# A nanobody against a helical face of a Caenorhabditis DUF148 protein

The helical site on this DUF148 domain-containing protein from Caenorhabditis sets hydrophobic side chains right beside amides and charged groups. A binder has to cover the greasy surface while leaving the polar neighbours with either water or a hydrogen-bonding partner. All structures and binding outcomes described here come from computation, with none measured experimentally.

Target sequence: MDVPFQNPDVLRLAELQVNPILDALNNAFDEFSRVVKARPSLTTAVIVENIREELIGFVNVITMQMNTGNVTGLVNHLLDAQNMTQKIIMVTRKIRFENGCRGFHVTD

Starting nanobody (VHH): ELQLVESGGGLVQAGGSLTVSCAASGFTFSSHNYGWSRQAPGKERELVAYISKNGKAYWEDTVKGRFTISRDNAKNTLYLQMNSLKPEDTAMYYCARQDPGNPFGYYWGQGTQVTVSG

Predicted structure:
């Protein structure tokens, strides 16, 4: 049985992914913020603030794209949010590893 | 092509002052955030000053009150005015542009050496 016309259109499918994707980004940011607080520095403070600004930007743009029905923009920004989430997770893992080996240092 | 070129480093006596500059080309200077990092021998590179595209400036505690970061959008130039220099300020100083859309990434210049004697 194929998925019939009760299947949501592409816009509706993308909208269902908005909350899970933004929650994952926010959770990755919260974990990064917690991990870098062990050794505060200007470098980590700037990174935290810039990620916060990016997160706010994703929420604002995605909300506008849902409200105006901009499917292509919505899908692209959801993908960008997922890519940012993966970057944050990978950097957080690197920092935790470095903290276990020789104390906390922010990567360049 | 994107370039950041630092200049103005040199030898200075403790208590003295020095201004380093960073000339930028190949991109729209006014639309980016910038910083100055330094790396002393045997130490990791550290960001010591940061300025947003809106002109808001931040400093590391060890240089606060002694260093001033500024930007001149008309001249595509970033400055670091360093006053009350100490021997521990001796380092290679790097201009940095924050990558757009990547909070973890910077484009670095080649650096200019600042040596504080005494």
């Amino acid at each position: 049985m194929d998925v019939p016309f009760q299947n949501p259109d592409v816009l509706r499918l993308a909208e269902l992914q908005v909350n899970p994707i933004l929650d994952a980004l926010n959770n990755a940011f919260d974990e990064f913020s917690r991990v870098v607080k062990a050794r505060p520095s200007l470098t980590t403070a700037v990174i935290v603030e810039n990620i916060r600004e990016e997160l706010i930007g994703f929420v604002n743009v995605i909300t506008m794209q849902m409200n105006t029905g901009n499917v292509t923009g919505l899908v692209n920004h959801l993908l960008d949010a997922q890519n940012m989430t993966q970057k944050i997770i990978m950097v957080t893992r690197k920092i935790r590893f470095e903290n276990g080996c020789r104390g906390f240092h922010v990567t360049d | 092509e994107l370039q950041l070129v630092e200049s103005g480093g040199g030898l200075v006596q403790a208590g003295g002052s020095l201004t380093v500059s960073c000339a930028a080309s190949g991109f729209t200077f006014s639309s980016h955030n910038y910083g100055w990092s330094r790396q002393a021998p045997g130490k990791e590179r550290e960001l010591v000053a940061y300025i947003s595209k809106n002109g808001k400036a931040y400093w590391e505690d060890t240089v606060k009150g002694r260093f001033t970061i500024s930007r001149d959008n008309a001249k595509n130039t970033l400055y670091l005015q360093m006053n009350s220099l100490k021997p521990e300020d001796t380092a290679m100083y790097y201009c940095a542009r924050q990558d757009p859309g990547n909070p973890f990434g910077y484009y670095w210049g080649q650096g200019t050496q600042v040596t504080v004697s005494g």

Numbering runs sequentially along each chain, without an antibody scheme. In the starting model, the binder's CDR3 places F104 among target F32, I47, I51, K87, I88 and V91, and P103 against target N50, I51 and M84. Binder Y50 and Q98 both hydrogen-bond to target N50, and Y50 also rests on target V46. From the framework, L47 covers target L42, T43 and V46, while E60 lies against L42 and bonds to its backbone. This design is the current lead until a mutant scores above it.

## The hydrophobic pocket and the CDR2 edge

F104→E, in CDR3, is predicted to weaken binding. The phenylalanine occupies a largely hydrophobic pocket between target helices, and the mutant cannot be placed reliably on the target. The likely difficulty is the cost of stripping water from a carboxylate in such surroundings. F104 stays.

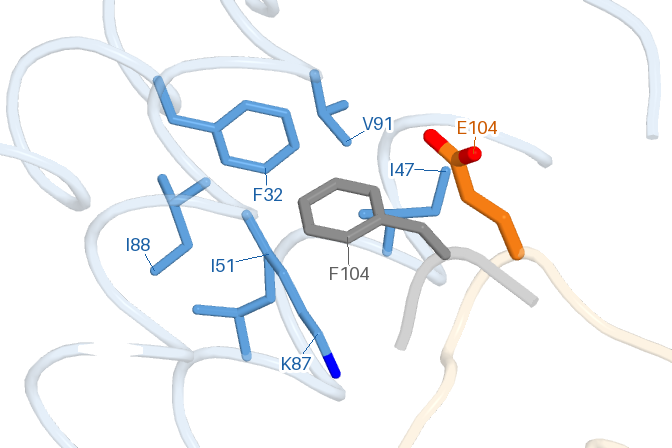
F104→E beside target F32, I47, I51, K87, I88 and V91, with the old side chain gray, the new one orange and target residues blue. In every panel, a dashed line is a polar contact in that particular model; the text goes by what most predictions agree on, which may be fewer bonds.

S52→I, in CDR2, scores above the starting design and becomes the current lead. Neither side chain holds a stable contact with the target. Elsewhere, the backbone of binder G101 gains a hydrogen bond to target E54, and binder Q98 settles against target N50, although both Q98 and Y50 lose their bonds to that asparagine. The benefit may be indirect, through the way the loops sit.

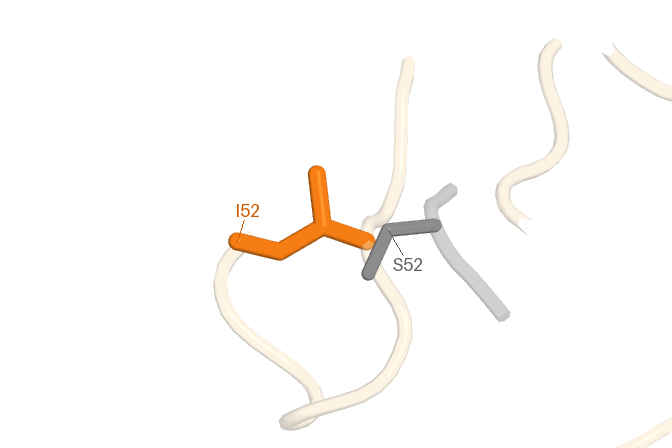
S52→I, with no target residue near enough to be drawn.

Next door, K53→S is predicted to be harmless, scoring level with the current lead. Neither lysine nor serine engages the target consistently. The binder's new Q98 packing and G101 bond both disappear at no evident cost, which cautions against crediting them for the previous gain. The mutation is not kept.

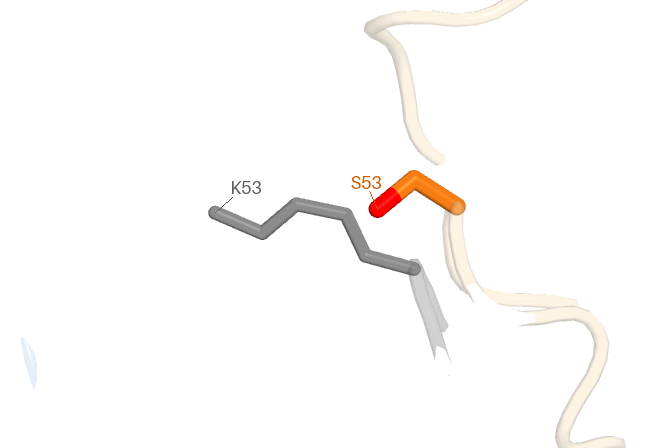
K53→S, with no target residue within drawing range.

## Around target N50 and E54

The CDR3 mutant Q98→M is predicted to bind much more weakly. Glutamine lies against target N50, whereas the methionine mutant yields no trustworthy arrangement of the complex. The two side chains are similar in length, so this spot probably calls for the polarity of the amide.

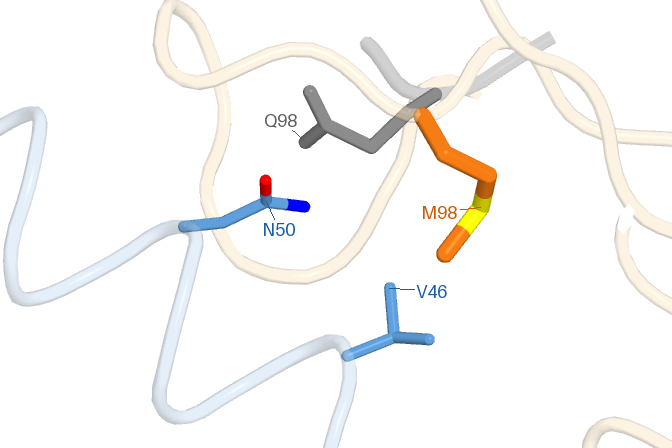
Q98→M with target V46 and N50.

P103→A, further along CDR3, also scores far below the current lead. Proline contacts target N50, I51, E54 and M84, and its backbone hydrogen-bonds to N50. Alanine retains only the packing against N50 and I51, and a new backbone bond from binder N102 to target E54 does not compensate. The proline ring plausibly supplies both nonpolar surface and a stiff turn beside F104.

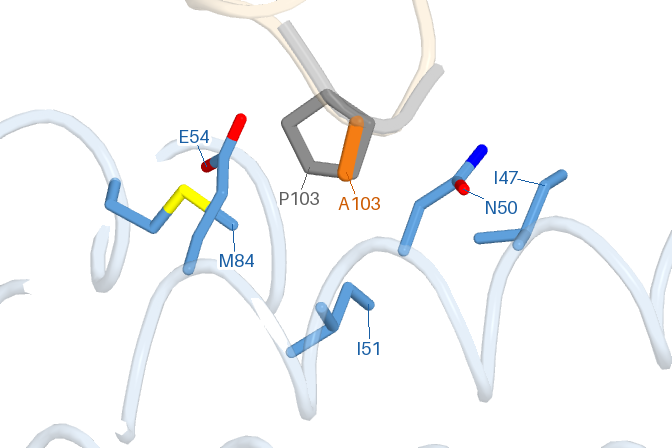
P103→A among target I47, N50, I51, E54 and M84.

In CDR2, Y50→H is predicted to be harmful. Histidine rests on target V46 just as tyrosine does, so the contacts do not explain the drop. A smaller, more polar ring may cover the valine less well.

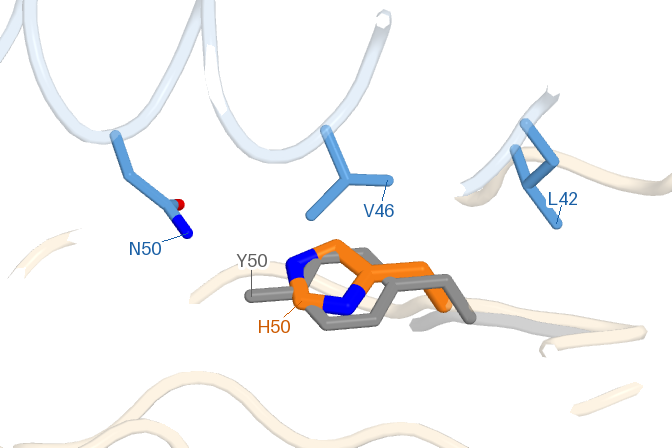
Y50→H near target L42, V46 and N50.

G101→K, in CDR3, is predicted to weaken binding greatly. The glycine's backbone bond to target E54 gives way to a lysine that only grazes target E54, D80, M84 and K87. Binder N33 gains hydrogen bonds to target N50 and E53, and binder Y50 regains its bond to N50, but framework E60 loses its hold on the target L42 backbone. The loop may need glycine's small size or backbone freedom here.

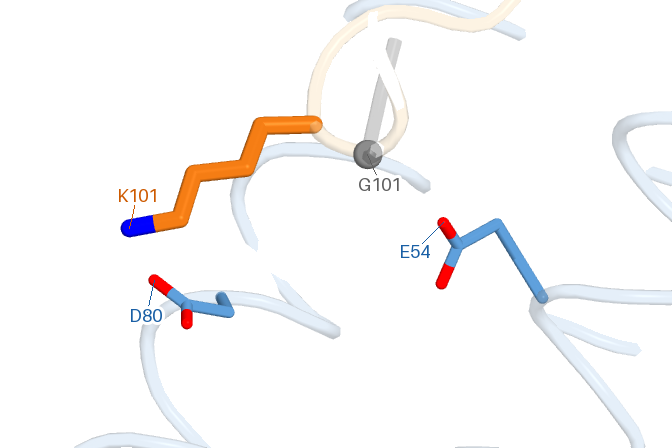
G101→K with target E54 and D80.

The neighbouring mutation P100→I scores far below the current lead. Proline only brushes target E54, isoleucine makes no lasting contact, and binder Q98 even regains a hydrogen bond to target N50. These changes hardly account for so large a loss, and the proline may matter mainly for the shape of CDR3.

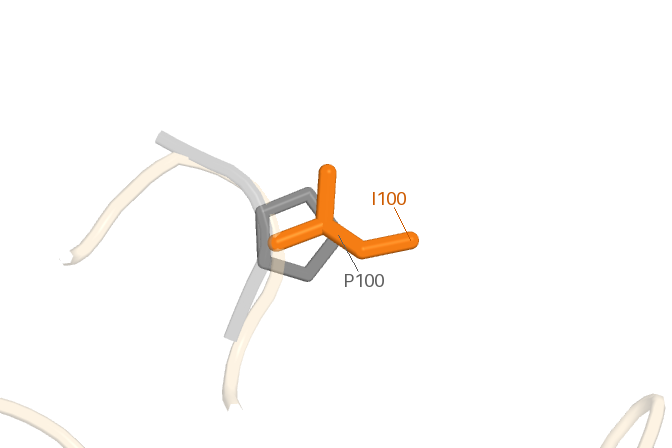
P100→I, with no target residue close enough to show.

## The L42 and V46 patch of the target, and the pocket

W59→I, in CDR2, is predicted to be harmless but brings no gain, and is not carried forward. Both side chains merely skim target L42. The bond from binder E60 to the L42 backbone is lost, suggesting that neither this bond nor the large indole is essential.

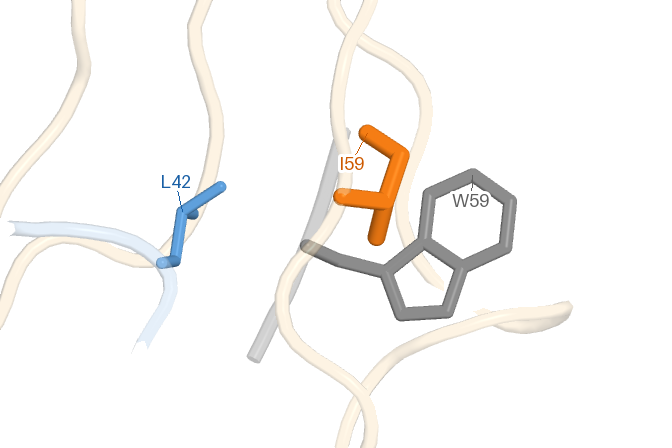
W59→I next to target L42.

With Y50→L, the nanobody is predicted to bind far more weakly. Tyrosine covers target V46, while the leucine mutant has no dependable binding geometry. Leucine would ordinarily be a reasonable partner for valine, so hydrophobicity alone seems insufficient at this position.

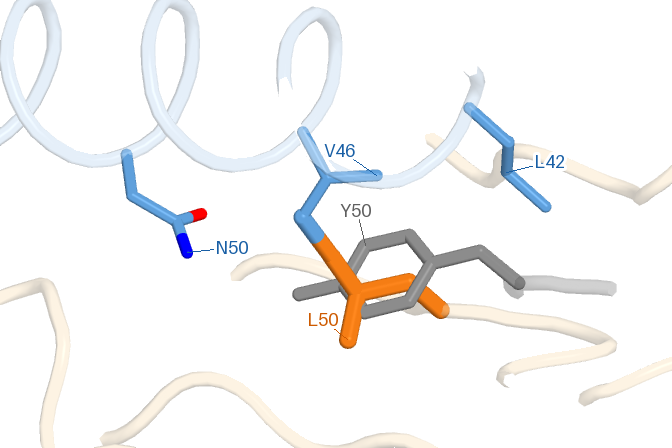
Y50→L near target L42, V46 and N50.

F104→D is predicted to be very harmful. It removes the ring from the pocket around target F32, I47 and I51, and the model finds no convincing placement for the mutant. Aspartate is short as well as charged, so it would presumably leave the pocket unfilled while being costly to bury. The current lead still carries only S52→I.

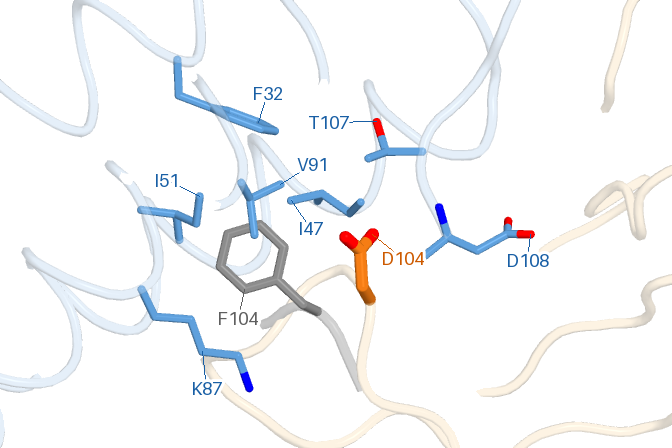
F104→D laid onto the earlier design's pose, with target F32, I47, I51, K87, V91, T107 and D108.

## The acidic rim and the binder's aromatic side chains

K53→S/A57→T/D99→N, spanning CDR2 and CDR3, is predicted to strengthen binding, and all three mutations pass into the current lead. None of the old residues has a persistent target contact. Now binder S53 hydrogen-bonds to target E53 and binder N99 lightly touches target E54, while T57 stays clear. Binder N33 and Y50 gain bonds to target N50, with Y50 also packing against it, and the bond from binder E60 to target L42 goes.

Removing a negative charge near target E54 could ease repulsion, but that mutation is never tested alone. K53→S by itself makes no difference, so the credit belongs to the combination.

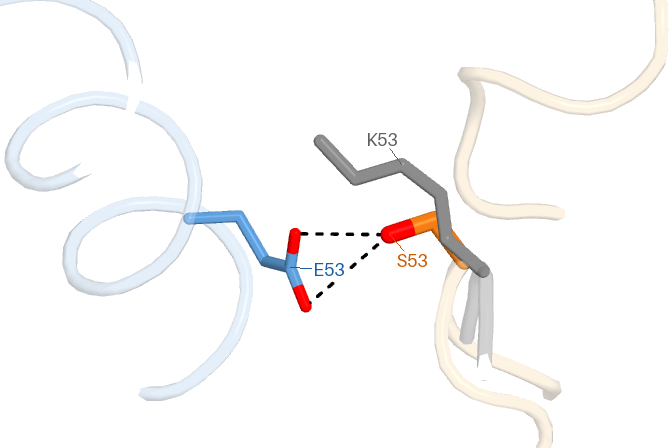
K53→S beside target E53, with the old binder laid onto the new pose.

On this background, F104→E scores far below the current lead. Of the phenylalanine's contacts with target F32, I47, K87, I88 and V91, glutamate keeps only V91, adding a salt bridge to target K94. Binder G101 and P103 pick up contacts with K87, while P103 leaves target N50 and binder Q98 loses a bond to target E54. The ion pair apparently cannot repay a vacated pocket and a displaced loop.

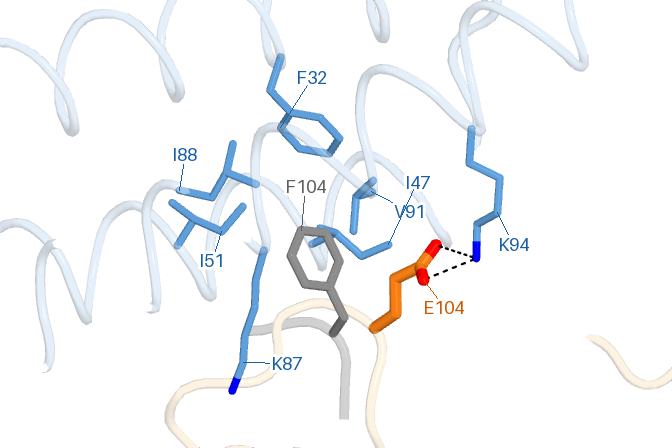
F104→E with target F32, I47, I51, K87, I88, V91 and K94.

Y50→F is predicted to weaken binding sharply. The ring still lies on target V46, but both the hydrogen bond and the packing with target N50 are gone. Since only the hydroxyl is removed, the position appears to want a polar tip on its ring. That could also be why histidine, on the earlier lead, suffers less than leucine.

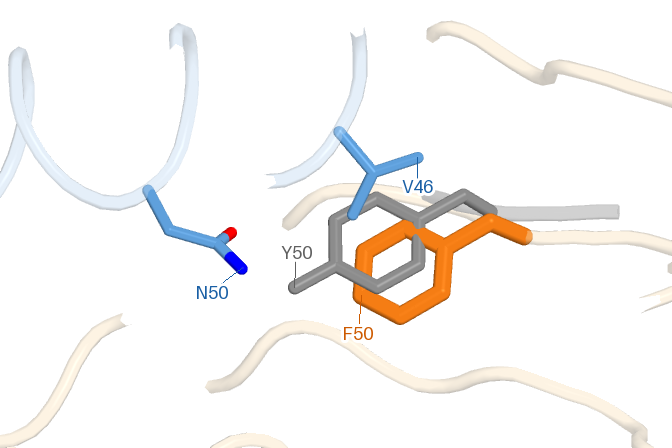
Y50→F with target V46 and N50.

I52→L is predicted to be helpful and joins the current lead. Isoleucine sits at the fringe of target E49 and E53, whereas leucine packs against E49. Moving the branch one carbon outward may let it lie along the glutamate's methylene groups. The bond from binder S53 to target E53 is lost, so it seems dispensable.

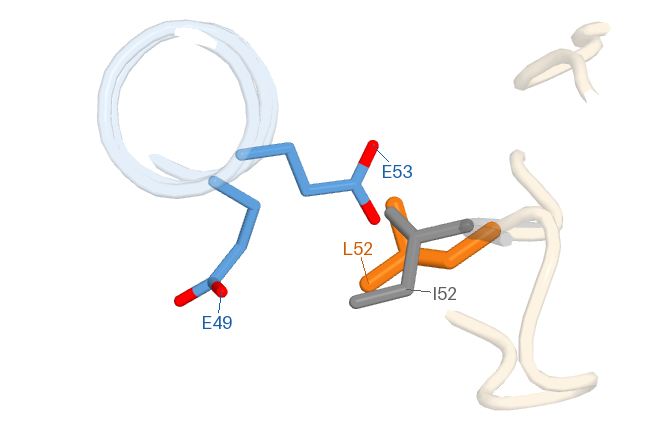
I52→L beside target E49 and E53.

L52→R scores below the current lead, and leucine stays. Arginine contacts target E49 and E53, forms a salt bridge with E53 and hydrogen-bonds to target N50, and binder E60 recovers its bond to target L42. However, binder N33 loses its bond to N50, binder Y50 its packing there, and binder Y58 its contact with target V46. The charge suits this acidic rim, but the long side chain seems to unsettle its neighbours.

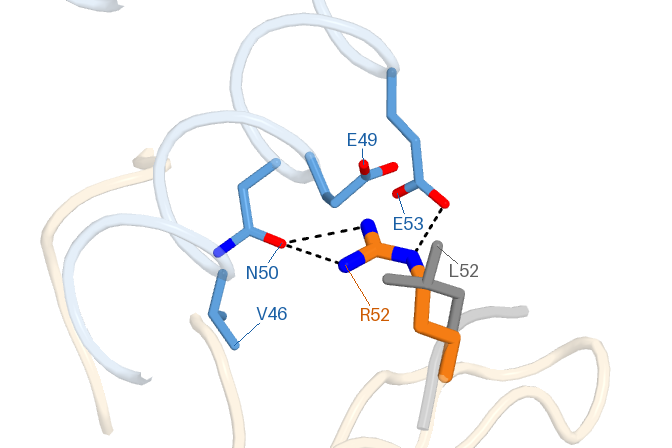
L52→R with target V46, E49, N50 and E53.

## The polar centre

The Y50→I mutant is predicted to bind much more weakly. Tyrosine spans target V46 and N50 and hydrogen-bonds to the latter, while the isoleucine complex is too uncertain to read. A short, branched side chain offers neither ring nor hydroxyl, which fits the other losses at this position.

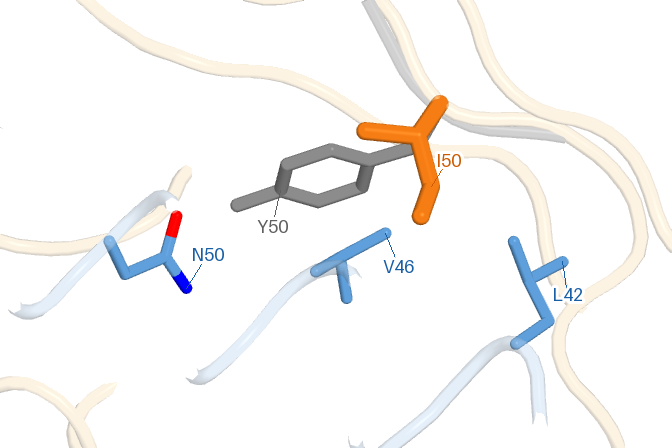
Y50→I laid onto the earlier design's pose, with target L42, V46 and N50.

L52→H/S53→K/Q98→Y is predicted to be strongly harmful. Histidine trades leucine's contact with target E49 for packing and a hydrogen bond at target E53, and lysine loses serine's faint touch on E53. Tyrosine lies on target V46, giving up glutamine's packing on target N50 and its bond to target E54. Binder N33, Y50 and Y58 also lose contacts. The methionine result makes position 98 a suspect, but the three effects cannot be separated.

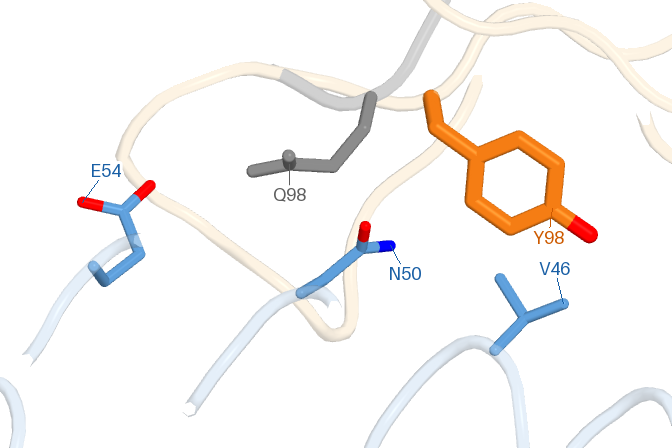
Q98→Y with target V46, N50 and E54.

N33→R, in CDR1, scores far below the current lead. Asparagine hydrogen-bonds to both target N50 and E53. Arginine keeps a bond to N50 and lies against E53 in a salt bridge, but binder Q98 loses its bond to target E54. As at position 52, a bulky cation may crowd a network better served by compact residues.

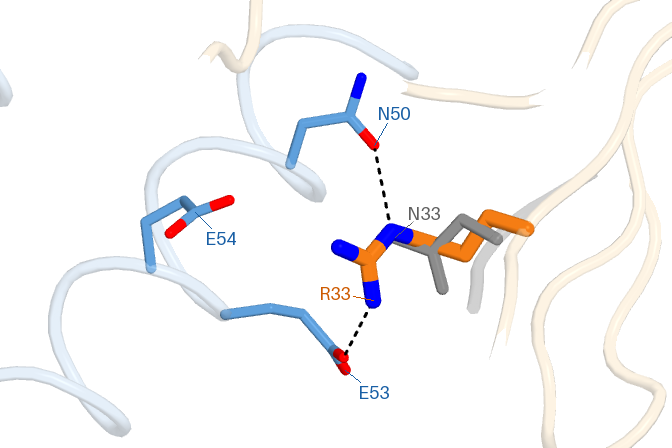
N33→R with target N50, E53 and E54.

## What the target wants from a binder

The best design carries S52→L/K53→S/A57→T/D99→N. It is predicted to bind far more tightly than the start, and its interface is modelled with confidence.

Its sequence: ELQLVESGGGLVQAGGSLTVSCAASGFTFSSHNYGWSRQAPGKERELVAYILSNGKTYWEDTVKGRFTISRDNAKNTLYLQMNSLKPEDTAMYYCARQNPGNPFGYYWGQGTQVTVSG

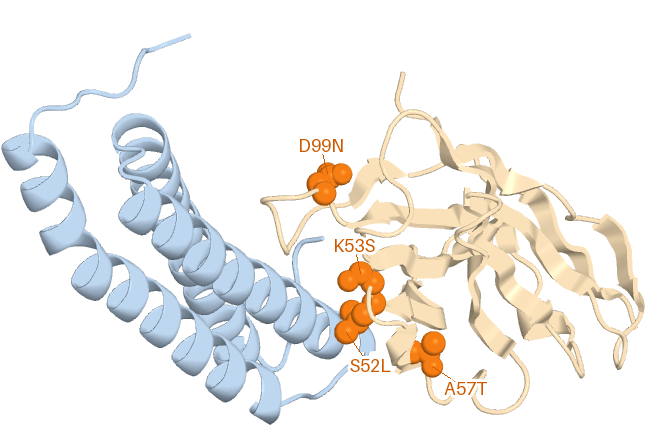
The whole final complex, with the target pale blue, the binder pale orange and side chains that differ from the start as orange spheres.

The predictions favor a hydrophobic anchor next to a closely fitted polar network. Binder F104 fills the pocket between the target helices, and P103 covers the adjoining target I51 and M84. Binder P100 and G101 are best retained, probably for the loop shape they allow.

Target N50 is the polar hub, hydrogen-bonded by binder N33, Y50, Y106 and the P103 backbone. Here the models prefer tyrosine, with both ring and hydroxyl, at binder position 50, and neutral amides at 33 and 98, which also reach target E53 and E54 respectively. At the rim they favor leucine at binder position 52 against target E49, together with S53, T57 and N99 as a set. Binder L47, Y58 and E60 cover the target's L42 and V46 patch, where binder position 59 tolerates isoleucine.

The predictions argue against putting a carboxylate in the pocket, replacing the CDR3 prolines or G101, and adding arginine at 33 or 52 simply because acids are nearby. On this surface, a new salt bridge is not predicted to help when existing packing or hydrogen bonds are lost along with it.